Student: The target is S-adenosylmethionine decarboxylase from a viral metagenome, possibly a single domain of it.

Target sequence: MSVGKHIILDLYDVNNEILQSINTSTLYIFNDFIDHILKTANIHLLSKNIHFFDFNHENKKIDGAFTALYLLSESHLSIHTWPEKRYIAIDIFTCGNCNVEYIAQRFIDYFEPKNKKLTLLERGKYPK

Starting antibody Fv, numbered sequentially along each chain: VH: DVQLQESGPSLVKPSQTLSLTCSVTGDSVTSNVWSWIRKFPGNRLEYMGYVNFGGGTEYNPSLKSRISITRDTSKNQYYLDLNSVTTEDTATYYCANQPFTYWGQGTLVTVSA VL: DIVLTQSPATLSVTPGNSVSLSCRASQSVYIPVHWYQQKSHESPRLLIKASDMRASGIPSRFSGSGSGTDFTLSINSVETEDFGMYFCQQVLRPPPTFGGGTKLEIK

Tutor: All structures and binding outcomes here are computed predictions, not assay measurements.

Student: What does light-chain K49R, in the framework, do in the first round?

Tutor: It is predicted to be neutral, so K49 stays. Lysine rests against target D32 and forms a salt bridge with it. Arginine, also positive, keeps that bridge.

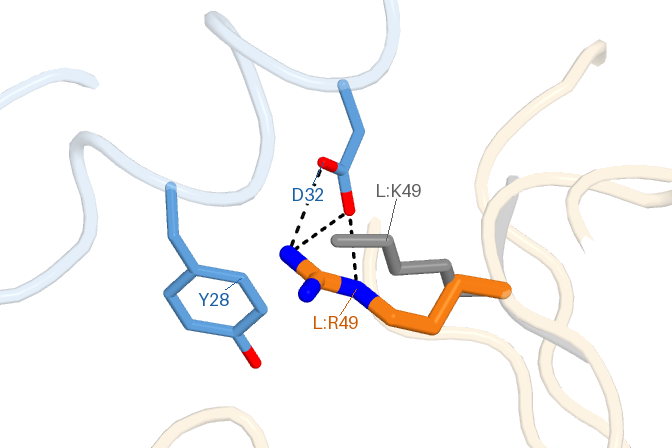
Light-chain K49R near target Y28 and D32, with the old side chain gray, the new one orange and target residues blue. Dashes in these pictures mark polar contacts in a single prediction; only those that persist from model to model count as bonds in the text.

Student: And heavy-chain P99I, in CDR-H3?

Tutor: A large predicted loss. Proline lies against target Y28, whereas the variant has no reliable modelled pose. The rigid ring may hold the loop in a shape that fits the tyrosine.

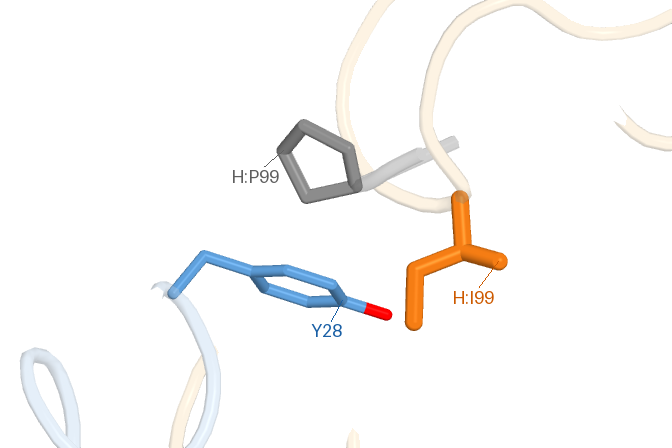
Heavy-chain P99I overlaid on the parent pose, with target Y28.

Student: What about light-chain Y30R, in CDR-L1?

Tutor: It is predicted to be strongly deleterious. The tyrosine contacts target F33, D109 and Y110 and hydrogen-bonds to R106. The variant cannot be placed confidently; arginine probably suits this partly aromatic patch poorly, and may repel R106.

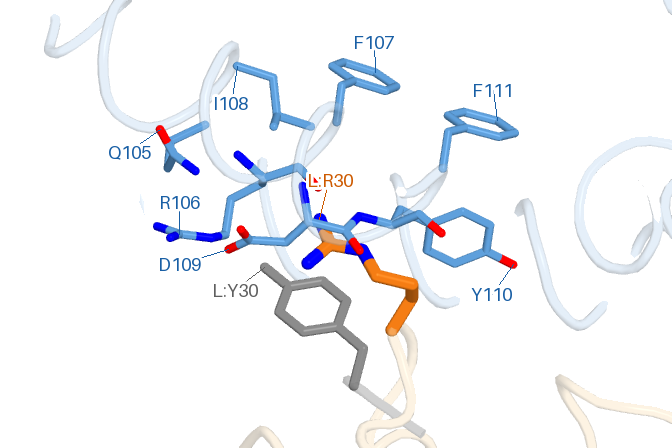
Light-chain Y30R overlaid on the parent pose, with target Q105 through F111.

Student: How does light-chain D52G, in CDR-L2, fare?

Tutor: It brings a large predicted loss. Aspartate hydrogen-bonds to target H36, and glycine has no side chain to do so. That is a plausible cause, though the variant's pose is uncertain.

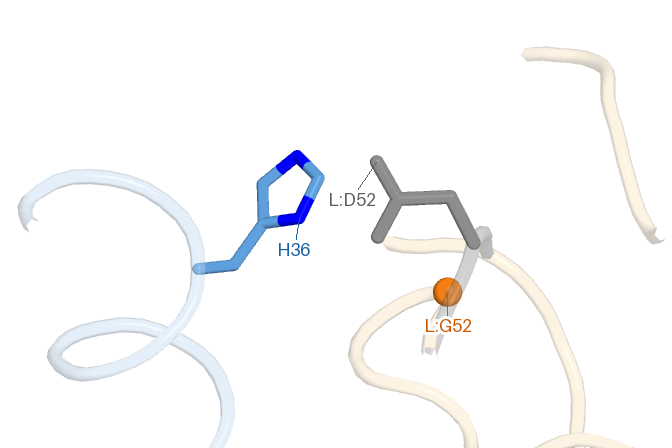
Light-chain D52G beside target H36.

Student: What happens with light-chain S28E+Y30Q, both in CDR-L1?

Tutor: The pair is predicted to be strongly deleterious, with no dependable pose. Light-chain S28 has no steady target contact, so I suspect the missing ring at position 30, but the added negative charge could also matter.

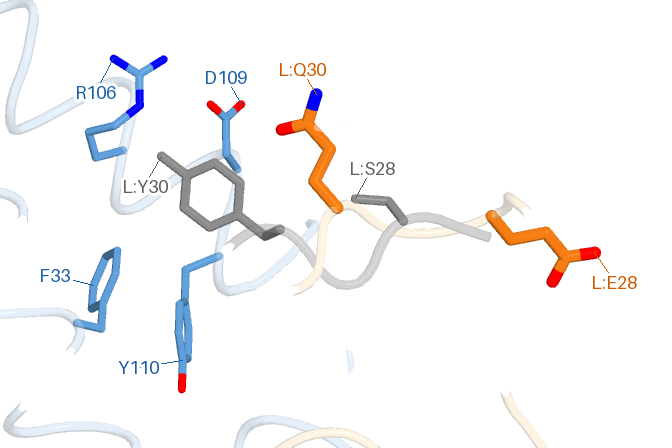
Light-chain S28E+Y30Q overlaid on the parent pose, with target F33, R106, D109 and Y110.

Student: And light-chain P32I, in the same loop?

Tutor: A predicted gain, and it enters the parent sequence. Proline touches target I29; isoleucine instead reaches F33 and Y110, while light-chain I31 gives up its contact with F33. A branched hydrocarbon seems well matched to those aromatic rings.

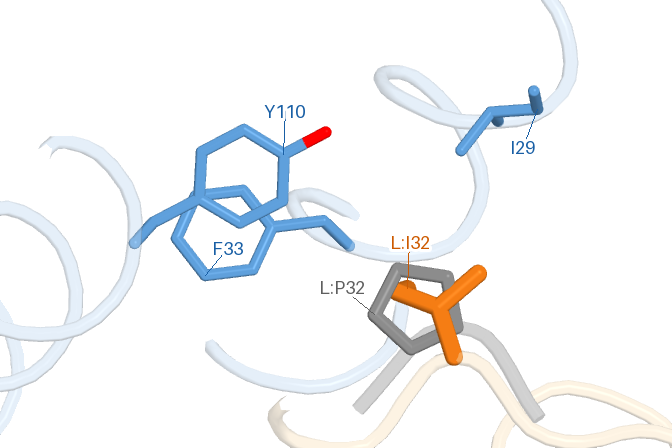
Light-chain P32I with target I29, F33 and Y110.

Student: What does light-chain D52G do on this new background?

Tutor: Again the predicted loss is large. No trustworthy pose emerges, which strengthens the inference that the aspartate's hydrogen bond to target H36 matters.

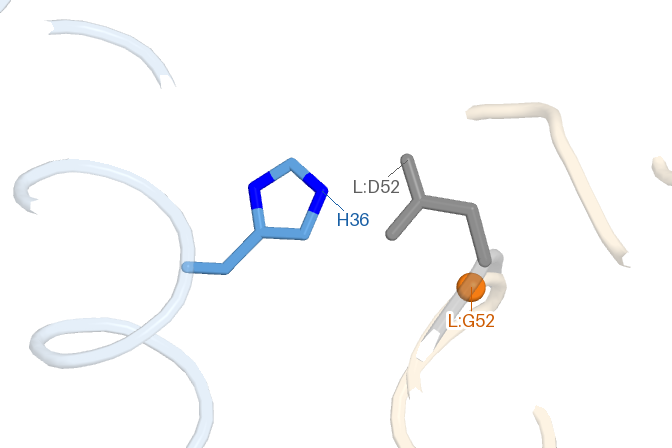
Light-chain D52G overlaid on the parent pose, with target H36.

Student: How about light-chain R93Q, in CDR-L3?

Tutor: That mutation is predicted to be strongly deleterious. Arginine forms a salt bridge with E112 in a target loop, which uncharged glutamine cannot do. Charge is the likely explanation, although the variant's placement is unresolved.

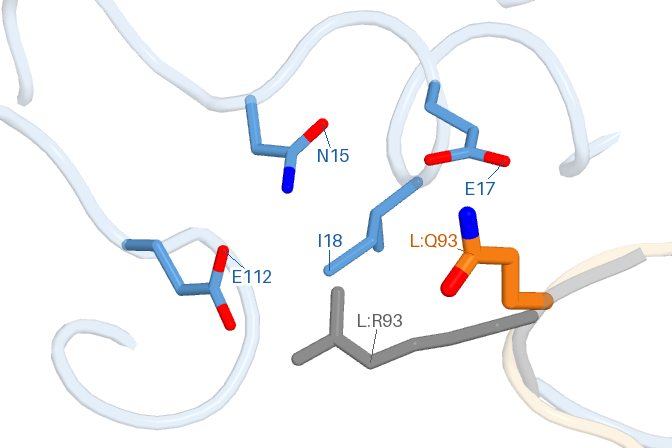
Light-chain R93Q overlaid on the parent pose, with target N15, E17, I18 and E112.

Student: And nearby light-chain V91L?

Tutor: It is predicted to be beneficial and joins the parent sequence. Valine touches only target I29, while the longer leucine spans Y28 and I29, apparently filling more space against that helix. Heavy-chain Q98 also gains a hydrogen bond to target Y28, and light-chain P94 a contact with target S21.

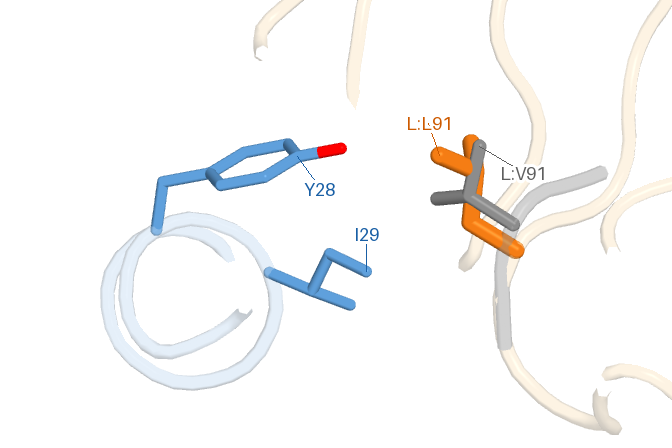
Light-chain V91L with target Y28 and I29.

Student: What does light-chain K49R do in the updated parent sequence?

Tutor: The prediction is still neutral, so lysine remains. The salt bridge to target D32 persists. Light-chain H34 gains a hydrogen bond to D32, and light-chain I32 and M53 pick up target F33 and D35, respectively. Extra contacts need not mean a better design.

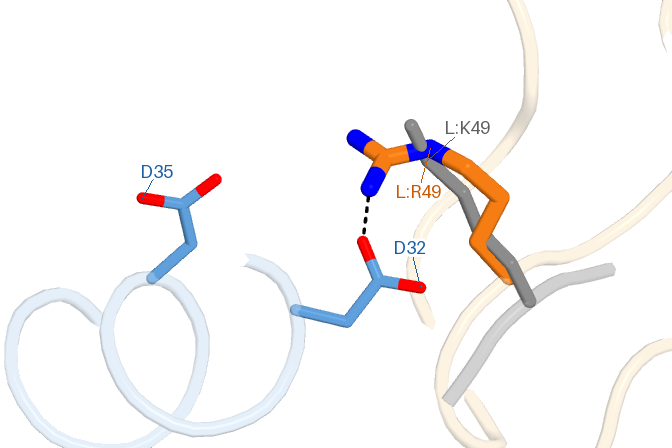
Light-chain K49R with target D32 and D35.

Student: What about light-chain Y30F+R93K?

Tutor: Together they give a predicted gain, and both are carried forward. Phenylalanine keeps the tyrosine's contacts with target F33, R106, D109 and Y110, so the hydroxyl looks dispensable. Lysine preserves the salt bridge to target E112 and adds packing against E17 and I18. Neither mutation appears alone, so the credit cannot be divided.

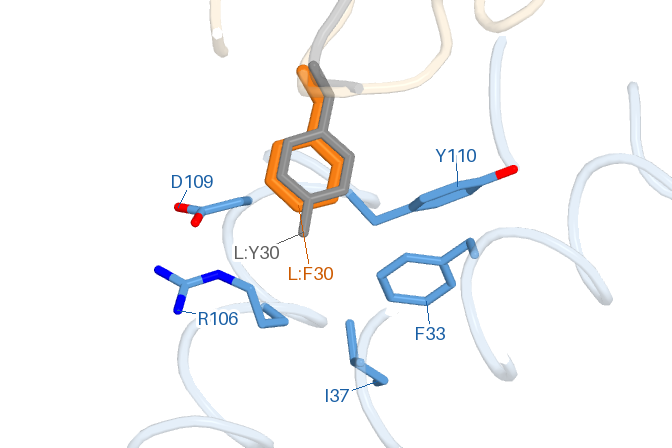
Light-chain Y30F with target F33, I37, R106, D109 and Y110.

Student: And heavy-chain F53Y, in CDR-H2?

Tutor: It is predicted to be neutral and is not kept. Either ring only grazes target T24 and S25, presumably leaving the hydroxyl little to do.

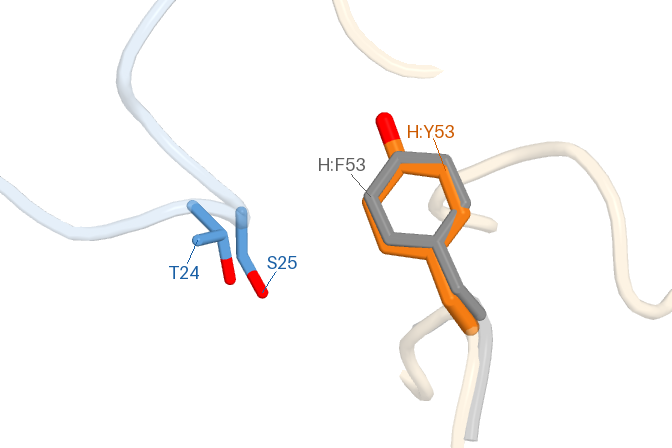
Heavy-chain F53Y near target T24 and S25.

Student: How does light-chain I31Y, in CDR-L1, turn out?

Tutor: As a large predicted loss. Both side chains contact target H36, and light-chain I32 regains target F33. However, light-chain L92 loses target I18, and light-chain K93 loses E17 and I18. The bulkier ring may disturb how CDR-L3 sits.

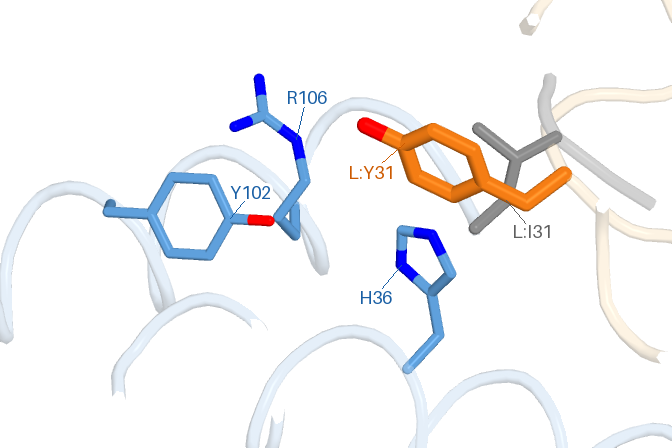
Light-chain I31Y with target H36, Y102 and R106.

Student: What about light-chain F30A?

Tutor: Alanine is predicted to be strongly deleterious. The ring's contacts give way to one with target I18, and the pose shifts. Light-chain I31 moves from target H36 to F33 and Y110, light-chain D52 loses its hydrogen bond to H36, and heavy-chain V33 leaves target S25. The ring seems to anchor the whole arrangement.

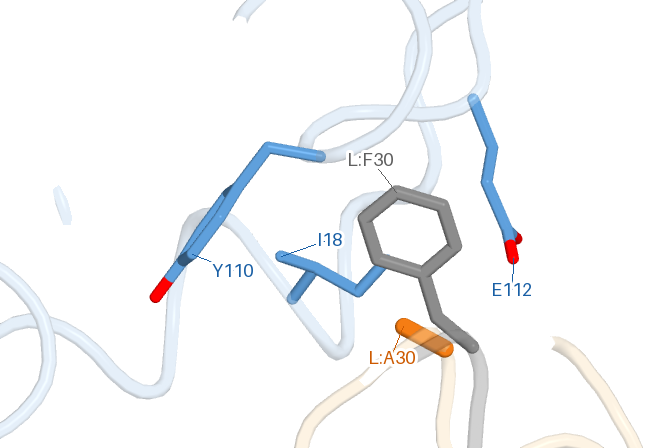
Light-chain F30A with target I18, Y110 and E112, the parent overlaid on the new pose.

Student: And light-chain K49H?

Tutor: This round is predicted to be neutral, leaving the parent sequence unchanged. Histidine still lies against target D32, with a hydrogen bond replacing the salt bridge, and light-chain A50 gains contact with target H36. The bridge itself appears replaceable.

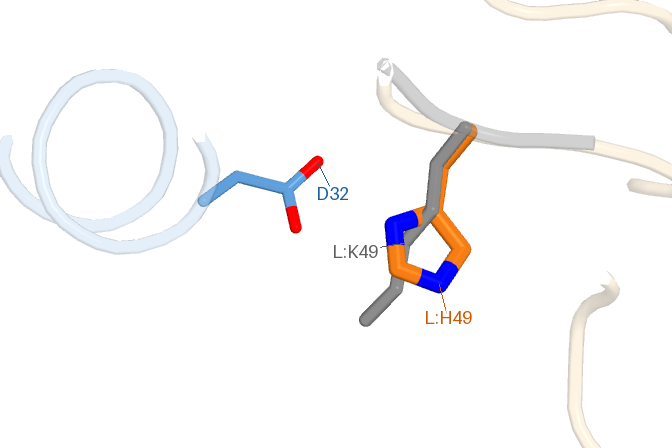
Light-chain K49H beside target D32.

Student: What comes of light-chain F30S+L91I?

Tutor: A large predicted loss. Serine trades the ring's packing for contact with target I18 and hydrogen bonds to E112 and the Y110 backbone. Isoleucine keeps target I29 but loses Y28. The pose shifts, and heavy-chain V33, Y50 and N52 all let go of target S25. The resemblance to F30A points to the missing ring, though L91I may contribute.

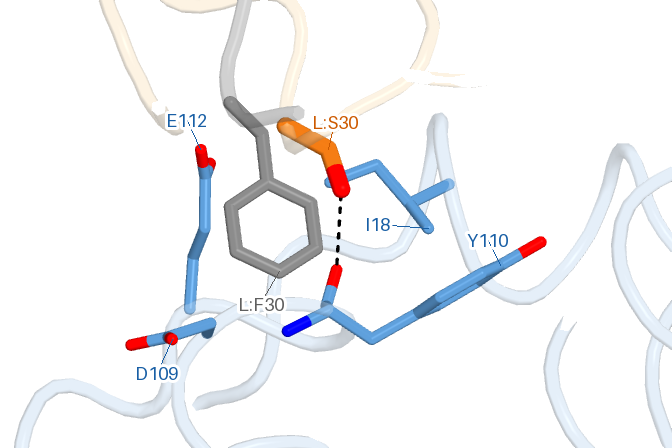
Light-chain F30S with target I18, D109, Y110 and E112, the parent overlaid on the new pose.

Student: How about heavy-chain Y50F + light-chain K49N?

Tutor: The combination is predicted to be strongly deleterious. In CDR-H2, phenylalanine retains the tyrosine's contact with target S25. Asparagine hydrogen-bonds to target D32 but lacks lysine's salt bridge and packing, and light-chain K93 loses target E17. Arginine and histidine each keep one of those two D32 interactions, so losing both may matter, but this round cannot separate the mutations.

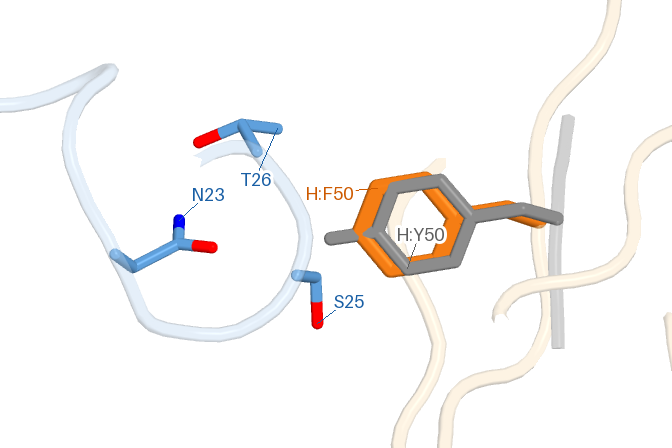
Heavy-chain Y50F with target N23, S25 and T26.

Student: Where does that leave the design?

Tutor: The best overall carries light-chain Y30F+P32I+V91L+R93K, a large predicted gain over the start, with a confidently modelled interface.

Its sequence: VH: DVQLQESGPSLVKPSQTLSLTCSVTGDSVTSNVWSWIRKFPGNRLEYMGYVNFGGGTEYNPSLKSRISITRDTSKNQYYLDLNSVTTEDTATYYCANQPFTYWGQGTLVTVSA VL: DIVLTQSPATLSVTPGNSVSLSCRASQSVFIIVHWYQQKSHESPRLLIKASDMRASGIPSRFSGSGSGTDFTLSINSVETEDFGMYFCQQLLKPPPTFGGGTKLEIK

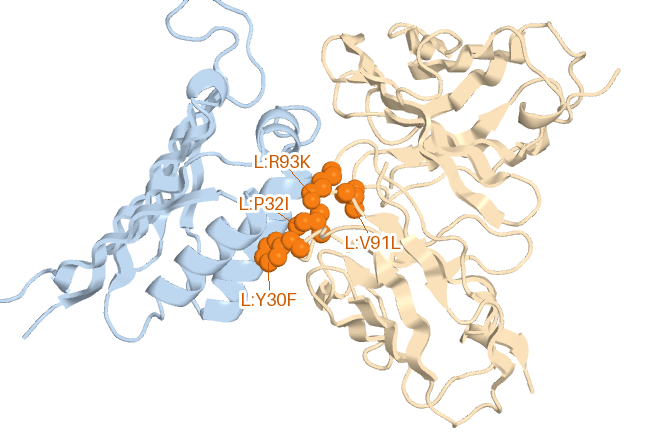
The final complex, with the target pale blue, the binder pale orange and side chains that differ from the start as orange spheres.

Student: What does this target want from a binder?

Tutor: The predictions favor hydrophobic light-chain packing against the target's helices. That means an aromatic ring at position 30 against target F33, R106, D109 and Y110, isoleucine at 32 beside Y110, and leucine at 91 across Y28 and I29.

Around that core, they favor polar light-chain partners: aspartate at 52 for target H36, a positive side chain at 93 for E112, and lysine, arginine or histidine at 49 for D32. Heavy-chain Q98 and P99 meet target Y28, while heavy-chain V33, Y50 and N52 surround target S25.

They argue against replacing heavy-chain P99 with isoleucine and, on the light chain, against removing the ring at 30, enlarging 31 to tyrosine, cutting 52 to glycine or neutralizing 93.